The starting design is a 120-residue nanobody (VHH) modelled against a mostly helical surface of a DUF309 domain-containing protein from the Cyanobacteriota/Melainabacteria group. All structures and binding effects described here are computational predictions, with no experimental measurement behind them.

Target sequence: MNEKERMEEFLTGVGQFNRREFFECHETLEHLWTNDRSPERELIQGIIQIAVGYYHYLRSNRVGALKLLTRGLARVKKFQDKTMRLNIRQFALDVESNIHSIETSQVDTFPPITIPIIEVLQD

Starting design: QVQLQESGGGSVQAGGSLRLSCVASGSISSIDYTDWYRQAPGKQRELVAGIRGNDRADYGDFVKGRFTISRDNAKNTVYLQMDSLKPEDTAVYYCAATTIGEGFLLKRYWGHGTQVTVSS

Here is the predicted structure of the unmutated complex.
Amino acid sequence: MNEKERMEEFLTGVGQFNRREFFECHETLEHLWTNDRSPERELIQGIIQIAVGYYHYLRSNRVGALKLLTRGLARVKKFQDKTMRLNIRQFALDVESNIHSIETSQVDTFPPITIPIIEVLQD
Amino acid sequence: QVQLQESGGGSVQAGGSLRLSCVASGSISSIDYTDWYRQAPGKQRELVAGIRGNDRADYGDFVKGRFTISRDNAKNTVYLQMDSLKPEDTAVYYCAATTIGEGFLLKRYWGHGTQVTVSS
């Protein structure tokens, strides 16, 4: 897979995330992640984990949501802005805010959260 | 690996009821979600209902209280009770099981489907 094809597949996965197609996002990015040997492999894994975390949230699985959102956030926070053309800082802040809201809610309720968009930066 | 077998489909008149069954075998202890999907000819597959290990259920908007998902862990079976059936419910119904693998990756397994036909 050349760099153009790699970036196209990555952005396909980001688009799926932004449409809340979290299962599809994870399938697309897992395919990319499996064969990726770049330093960004860990960023891709972090986004996969966050997508699966929101999948669990939408399925009313609080434990799965918190576990995967937290693990994915830790990976994403290692990367600087513009890595793979993403606004990483804003995305990380939004995910962190969601984790806090879920953590501080009653265990038998789900707080209303705004699931973030991953902004793709223009050149 | 997880194998799924659906049963209980068939033909009914509008207003009737059917109960679908999905029996799971293989690595069943790893299943996090079991879902029913349906697909009518020429349409996209859509979620009907899902159930988690703690028996929490969710439903597609079109269900509107007509369908109930349940589980019998002793038989490794998930049921879909379908009441007040409409011709619009005519579709192939698929059971799907979702597991979380290493690295928290999801893997989904599908049954072969069972036909439900609702006559006006």

Residues are numbered sequentially along each chain, not by an antibody scheme. In the binder's CDR1, Tyr33 lies against target Tyr55, His56 and Arg59 and hydrogen bonds to His56 and Asn61. Binder Asp35 and Asp58 form salt bridges with target Arg59, while Arg52 and Arg56 of CDR2 meet the target loop carrying Ser60 and Asn61. From CDR3, Leu106 sits among target Phe23, His26, Val52 and Tyr55, with binder Ile100, Phe104, Leu105 and Arg108 extending the interface.

Round 1 changes phenylalanine 104 to tyrosine and leucine 105 to glycine. The variant's affinity is estimated to be lower than that of the parent sequence, meaning the best design so far. In the parent, Phe104 rests on target Lys67, Leu68 and Arg71, and Leu105 on His26 and Glu30. The variant cannot be placed reliably. Glycine removes a side chain and may loosen CDR3, while tyrosine adds a hydroxyl to accommodate, so either could contribute. Neither edit is kept.

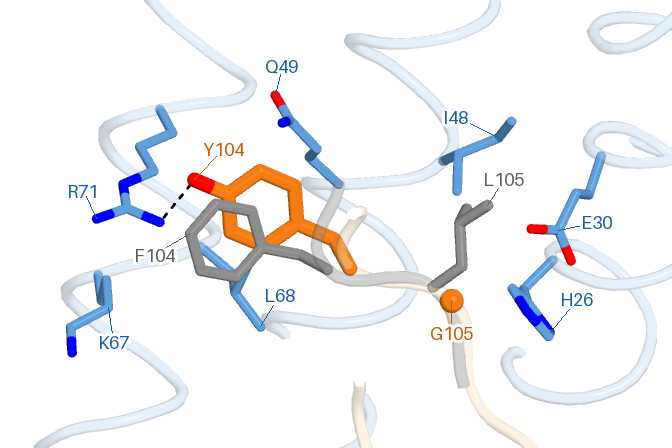
Phenylalanine 104 to tyrosine and leucine 105 to glycine, with old side chains gray, new ones orange, and target residues including His26, Glu30, Leu68 and Arg71 blue. Here and below, any dashes link polar atoms that lie close in one sampled model; the text follows the consensus of the predictions, so the two can differ.

Round 2 changes glycine 103 to leucine and arginine 108 to phenylalanine. Predicted affinity relative to the parent sequence is far lower, and the edits are dropped. Within CDR3, Gly103 only grazes target Gln49, whereas Arg108 lies on target Phe23 and hydrogen bonds to Tyr55. No dependable pose emerges for the variant. Leucine may restrict a turn that needs glycine's flexibility, and phenylalanine lacks arginine's charge and polar end.

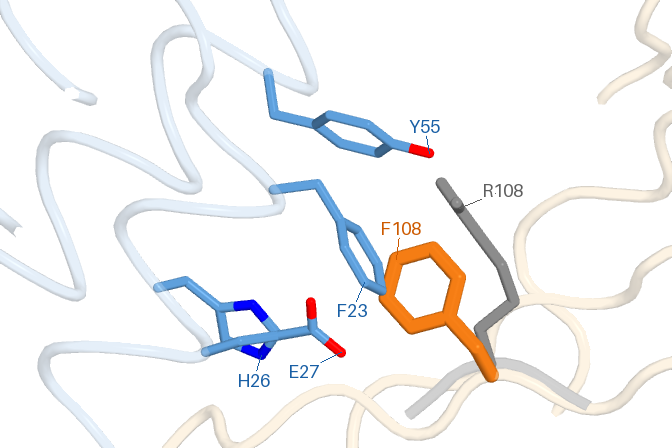
Arginine 108 to phenylalanine, overlaid on the parent pose, with target Phe23, His26, Glu27 and Tyr55.

Round 3 pairs isoleucine 51 to valine with arginine 108 to lysine. With these edits, the binder is predicted to hold the target far less firmly, so the parent stands. Ile51 in CDR2 has only marginal contact with target Arg59. Lysine preserves the charge at 108 but lacks the flat guanidinium group, which may suit the target's Phe23 ring. The variant's placement is uncertain, and an effect of valine on CDR2 cannot be excluded.

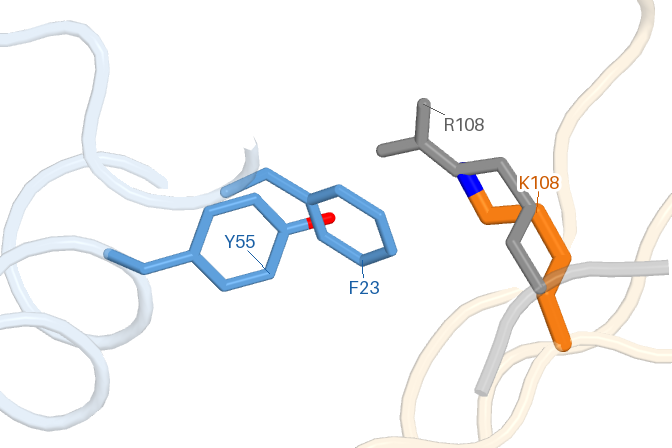
Arginine 108 to lysine beside target Phe23 and Tyr55.

Round 4 changes lysine 107 to arginine. Affinity is estimated to be close to that of the parent sequence. Neither side chain makes a persistent target contact from this CDR3 position, consistent with little effect from exchanging one positive residue for another. The edit is not adopted.

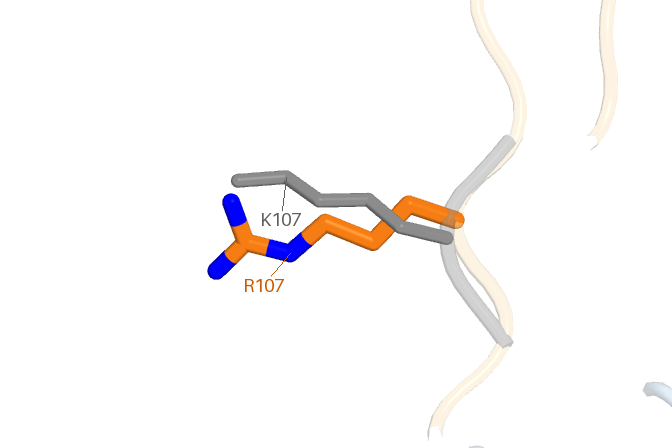
Lysine 107 to arginine, with no target residue near enough to draw.

Round 5 combines arginine 56 to glutamine with leucine 106 to asparagine. Against the parent sequence, computed affinity is lower, and both edits are discarded. Arg56 touches and hydrogen bonds to target Ser60, while Leu106 occupies the largely nonpolar patch around target Phe23, Val52 and Tyr55. The new contacts are unresolved. Burying a polar amide in that patch is plausibly costly, although the loss of Arg56 may also matter.

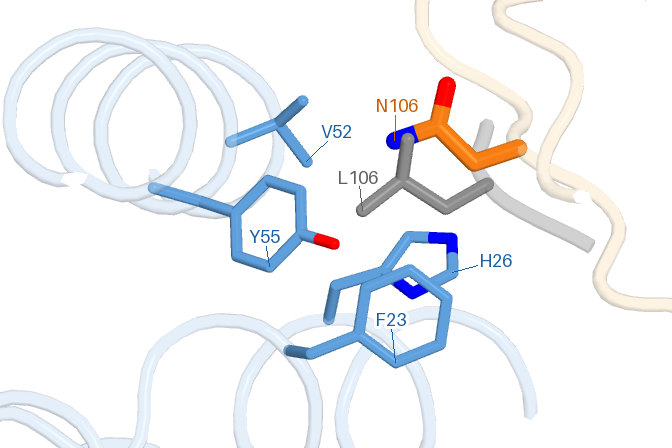
Leucine 106 to asparagine among target Phe23, His26, Val52 and Tyr55.

Round 6 changes leucine 106 to threonine alone. The binder is expected to grip the target much less firmly, and leucine stays. Besides its side-chain packing, Leu106 makes a backbone hydrogen bond to target His26. The variant has no well-defined pose. Threonine is shorter, more polar and branched next to the backbone, so it probably fills the patch poorly and may disturb that bond.

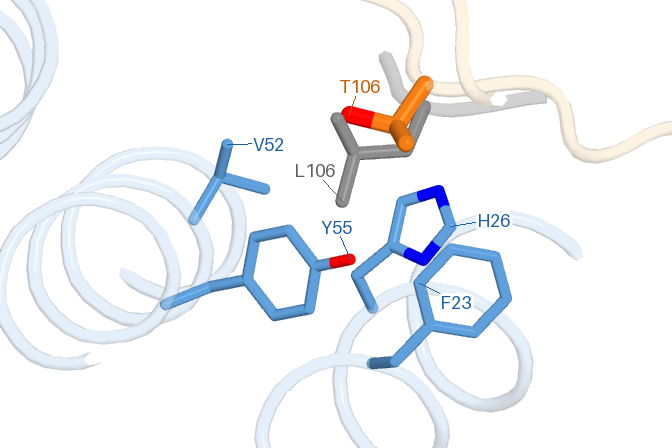
Leucine 106 to threonine, overlaid on the parent pose, with target Phe23, His26, Val52 and Tyr55.

Round 7 introduces leucine 106 to valine and arginine 108 to tyrosine. Estimated affinity falls below that of the parent sequence, which is retained. Both original residues contact target Phe23 and Tyr55, and their replacements cannot be positioned with confidence. Valine is nonpolar but has less reach than leucine, a possible shortcoming that cannot be separated from the effect of tyrosine.

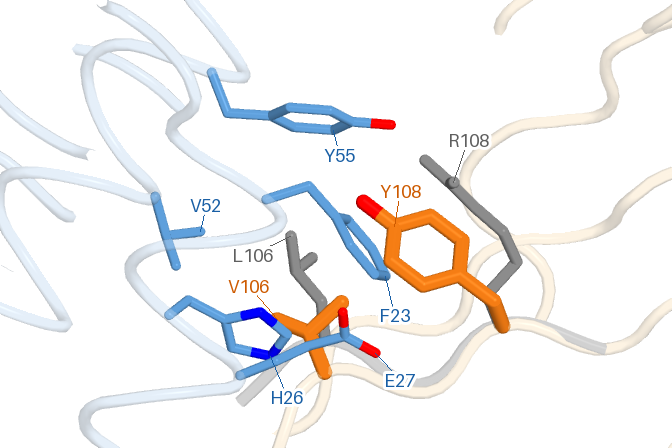
Leucine 106 to valine and arginine 108 to tyrosine, overlaid on the parent pose, near target Phe23, His26, Val52 and Tyr55.

Round 8 changes arginine 52 to asparagine. Predicted affinity versus the parent sequence is far higher, and the variant becomes the new parent. Arg52 in CDR2 hydrogen bonds to the target's Ser60 backbone and to Asn61, on which it also rests. Asn52 instead bonds to the backbone of target Arg59. Meanwhile, binder Phe104 leaves target Leu68 and Arg71 for Trp33, Gln45 and Ile48. A short, neutral amide may fit more easily beside the positive Arg59, and the shift in CDR3 suggests that the effect extends across the interface.

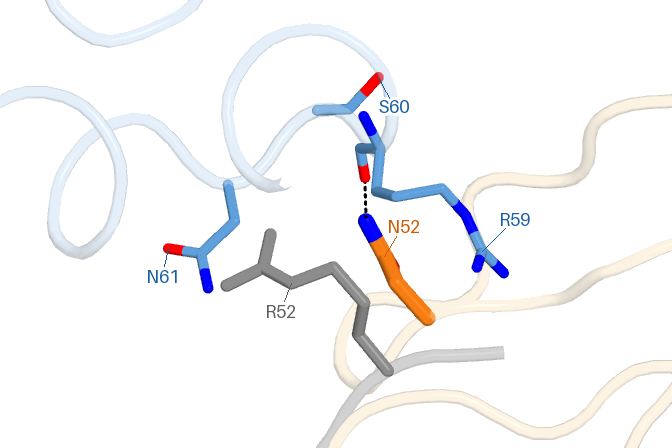
Arginine 52 to asparagine beside target Arg59, Ser60 and Asn61.

Round 9 changes tyrosine 33 to valine and arginine 108 to lysine. The modelled binder holds the target far more weakly than the parent sequence does, and neither edit advances. Valine is unlikely to reproduce the ring's packing on target Tyr55, His56 and Arg59, and its side chain cannot hydrogen bond. Lysine may also alter the contact with target Phe23. With paired edits and no trustworthy pose, the cause remains open.

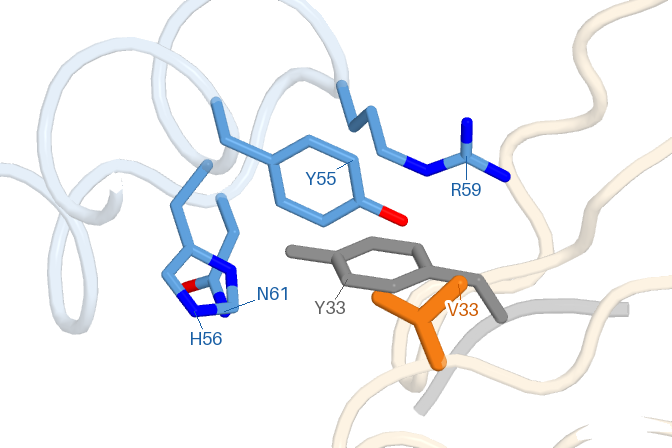
Tyrosine 33 to valine with target Tyr55, His56, Arg59 and Asn61.

Round 10 changes tyrosine 33 to phenylalanine. The variant's affinity is estimated to be far below that of the parent sequence, so tyrosine remains. The edit removes only the hydroxyl. Although the variant's contacts are undetermined, this points to the hydrogen bonds with target His56 and Asn61 as a major part of what Tyr33 provides.

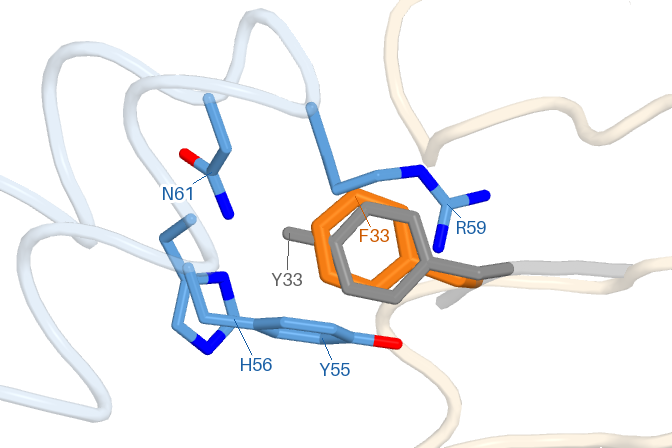
Tyrosine 33 to phenylalanine with target Tyr55, His56, Arg59 and Asn61.

Round 11 changes aspartate 35 to glycine. Compared with the parent sequence, computed affinity is much lower, and the edit is rejected. The carboxylate that pairs with target Arg59 is removed, and no reliable pose is obtained. Binder Asp58 apparently cannot compensate, though glycine may also destabilize the strand at the end of CDR1.

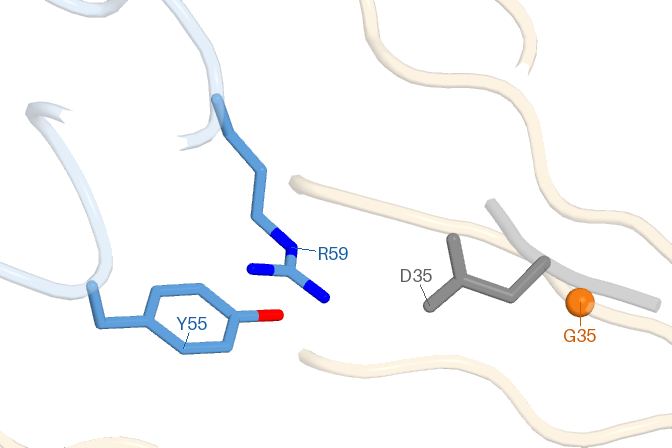
Aspartate 35 to glycine near target Tyr55 and Arg59.

Round 12 combines threonine 98 to isoleucine with lysine 107 to arginine. The binder is predicted to hold the target more firmly, and both CDR3 edits enter the parent sequence. Thr98 only brushes target Phe23 and Tyr55, whereas the nonpolar Ile98 settles against the Phe23 ring. Arg107 forms a salt bridge with target Glu30, where lysine has no lasting contact. These gains appear to outweigh the loss of binder Ile100's contact with target His56 and of binder Arg108's hydrogen bond to target Tyr55. Arg107 alone makes little difference in round 4, but on a different parent, so neither edit can take sole credit.

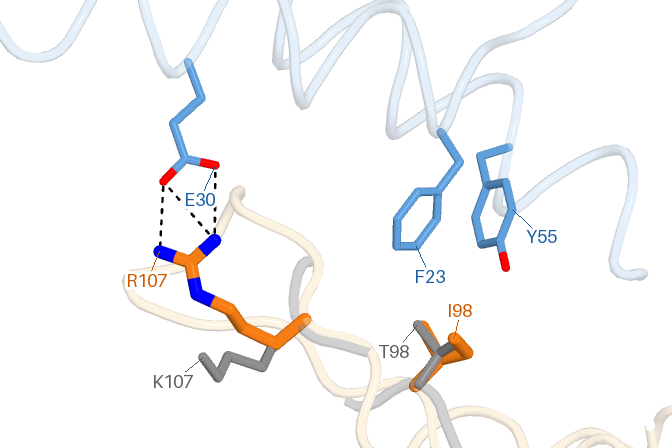
Threonine 98 to isoleucine and lysine 107 to arginine with target Phe23, Glu30 and Tyr55.

Round 13 changes arginine 56 to lysine and phenylalanine 104 to aspartate. Estimated affinity is about level with that of the parent sequence, which stays unchanged. In this parent, Arg56 also reaches target Asp108 through a salt bridge and a hydrogen bond to its backbone; Lys56 keeps only the packing on Ser60. Phe104 lies against target Trp33, Gln45, Ile48 and Gln49, whereas Asp104 hydrogen bonds to Gln49, touches Leu68 and pairs with Arg71. Binder Ile100 also regains target His56. The new interactions may roughly offset those lost.

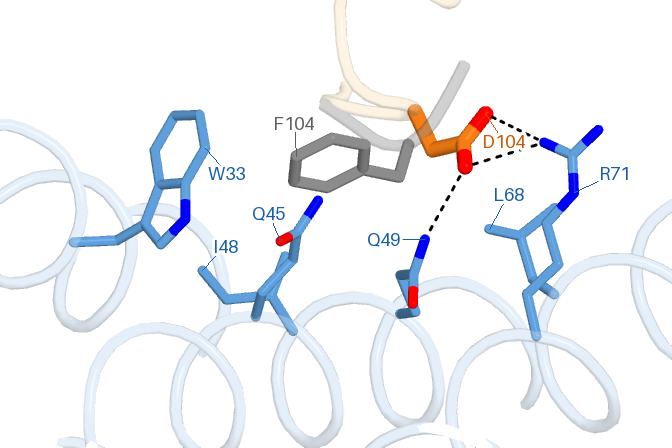
Phenylalanine 104 to aspartate with target Trp33, Gln45, Ile48, Gln49, Leu68 and Arg71.

Round 14 pairs aspartate 32 to asparagine with tyrosine 33 to phenylalanine. Predicted affinity is far lower than for the parent sequence, and both are set aside. Asn32 packs against target His56, which Asp32 scarcely reaches. Phe33 preserves the ring contacts but loses the hydrogen bonds to target His56 and Asn61, and binder Phe104 loses target Trp33. Together with round 10, this suggests that ring packing cannot substitute for the hydroxyl.

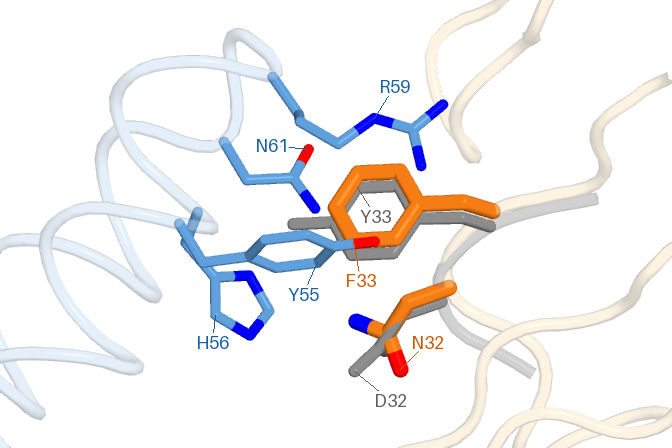
Aspartate 32 to asparagine and tyrosine 33 to phenylalanine with target Tyr55, His56, Arg59 and Asn61.

Round 15 changes isoleucine 98 to methionine and leucine 106 to isoleucine. The binder is expected to hold the target far less firmly, so the parent sequence is kept. Both original side chains meet target Phe23, and the variant's arrangement is uncertain. Isoleucine matches leucine in size but branches nearer the backbone, suggesting that shape matters at 106, although the more flexible methionine may share responsibility.

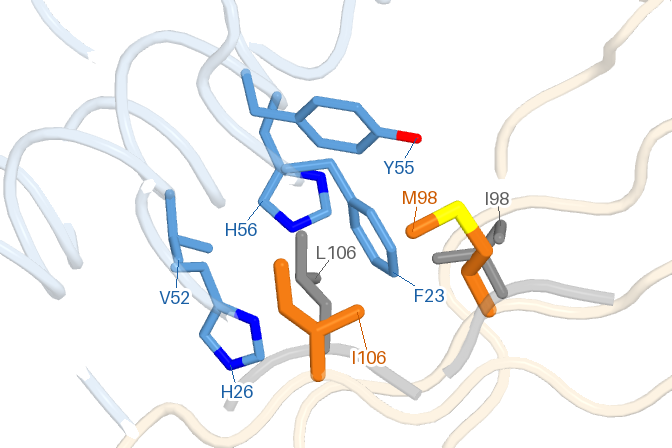
Isoleucine 98 to methionine and leucine 106 to isoleucine with target Phe23, His26, Val52, Tyr55 and His56.

The best design overall comes from round 12 and carries arginine 52 to asparagine, threonine 98 to isoleucine and lysine 107 to arginine. Its predicted affinity is far higher than that of the starting design, and its interface is modelled with confidence.

Final design: QVQLQESGGGSVQAGGSLRLSCVASGSISSIDYTDWYRQAPGKQRELVAGINGNDRADYGDFVKGRFTISRDNAKNTVYLQMDSLKPEDTAVYYCAAITIGEGFLLRRYWGHGTQVTVSS

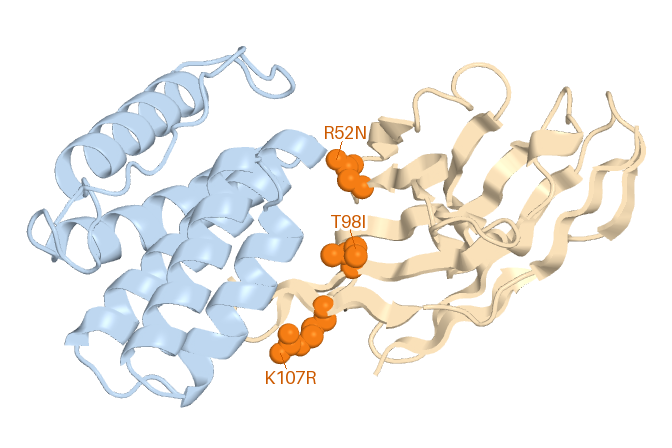
The final complex, with the target pale blue, the binder pale orange and side chains that differ from the start as orange spheres.

Against this target, the predictions favor a polar network beside a closely fitted nonpolar patch. The network uses binder Tyr33, with its hydroxyl, at target His56 and Asn61, acidic side chains at binder 35 and 58 for target Arg59, and a compact, neutral Asn52 against the target loop backbone. The patch around target Phe23 is best served by leucine at binder 106, with Ile98 favored in combination with Arg107, which reaches target Glu30. Binder position 104 appears more adaptable, supporting aromatic packing or, alongside Lys56, an acidic contact with target Arg71. The predictions argue against removing the Tyr33 hydroxyl or the Asp35 side chain, restoring arginine at 52, or placing polar or beta-branched residues at 106. They also favor keeping Arg108, although its replacements are tested only together with other edits.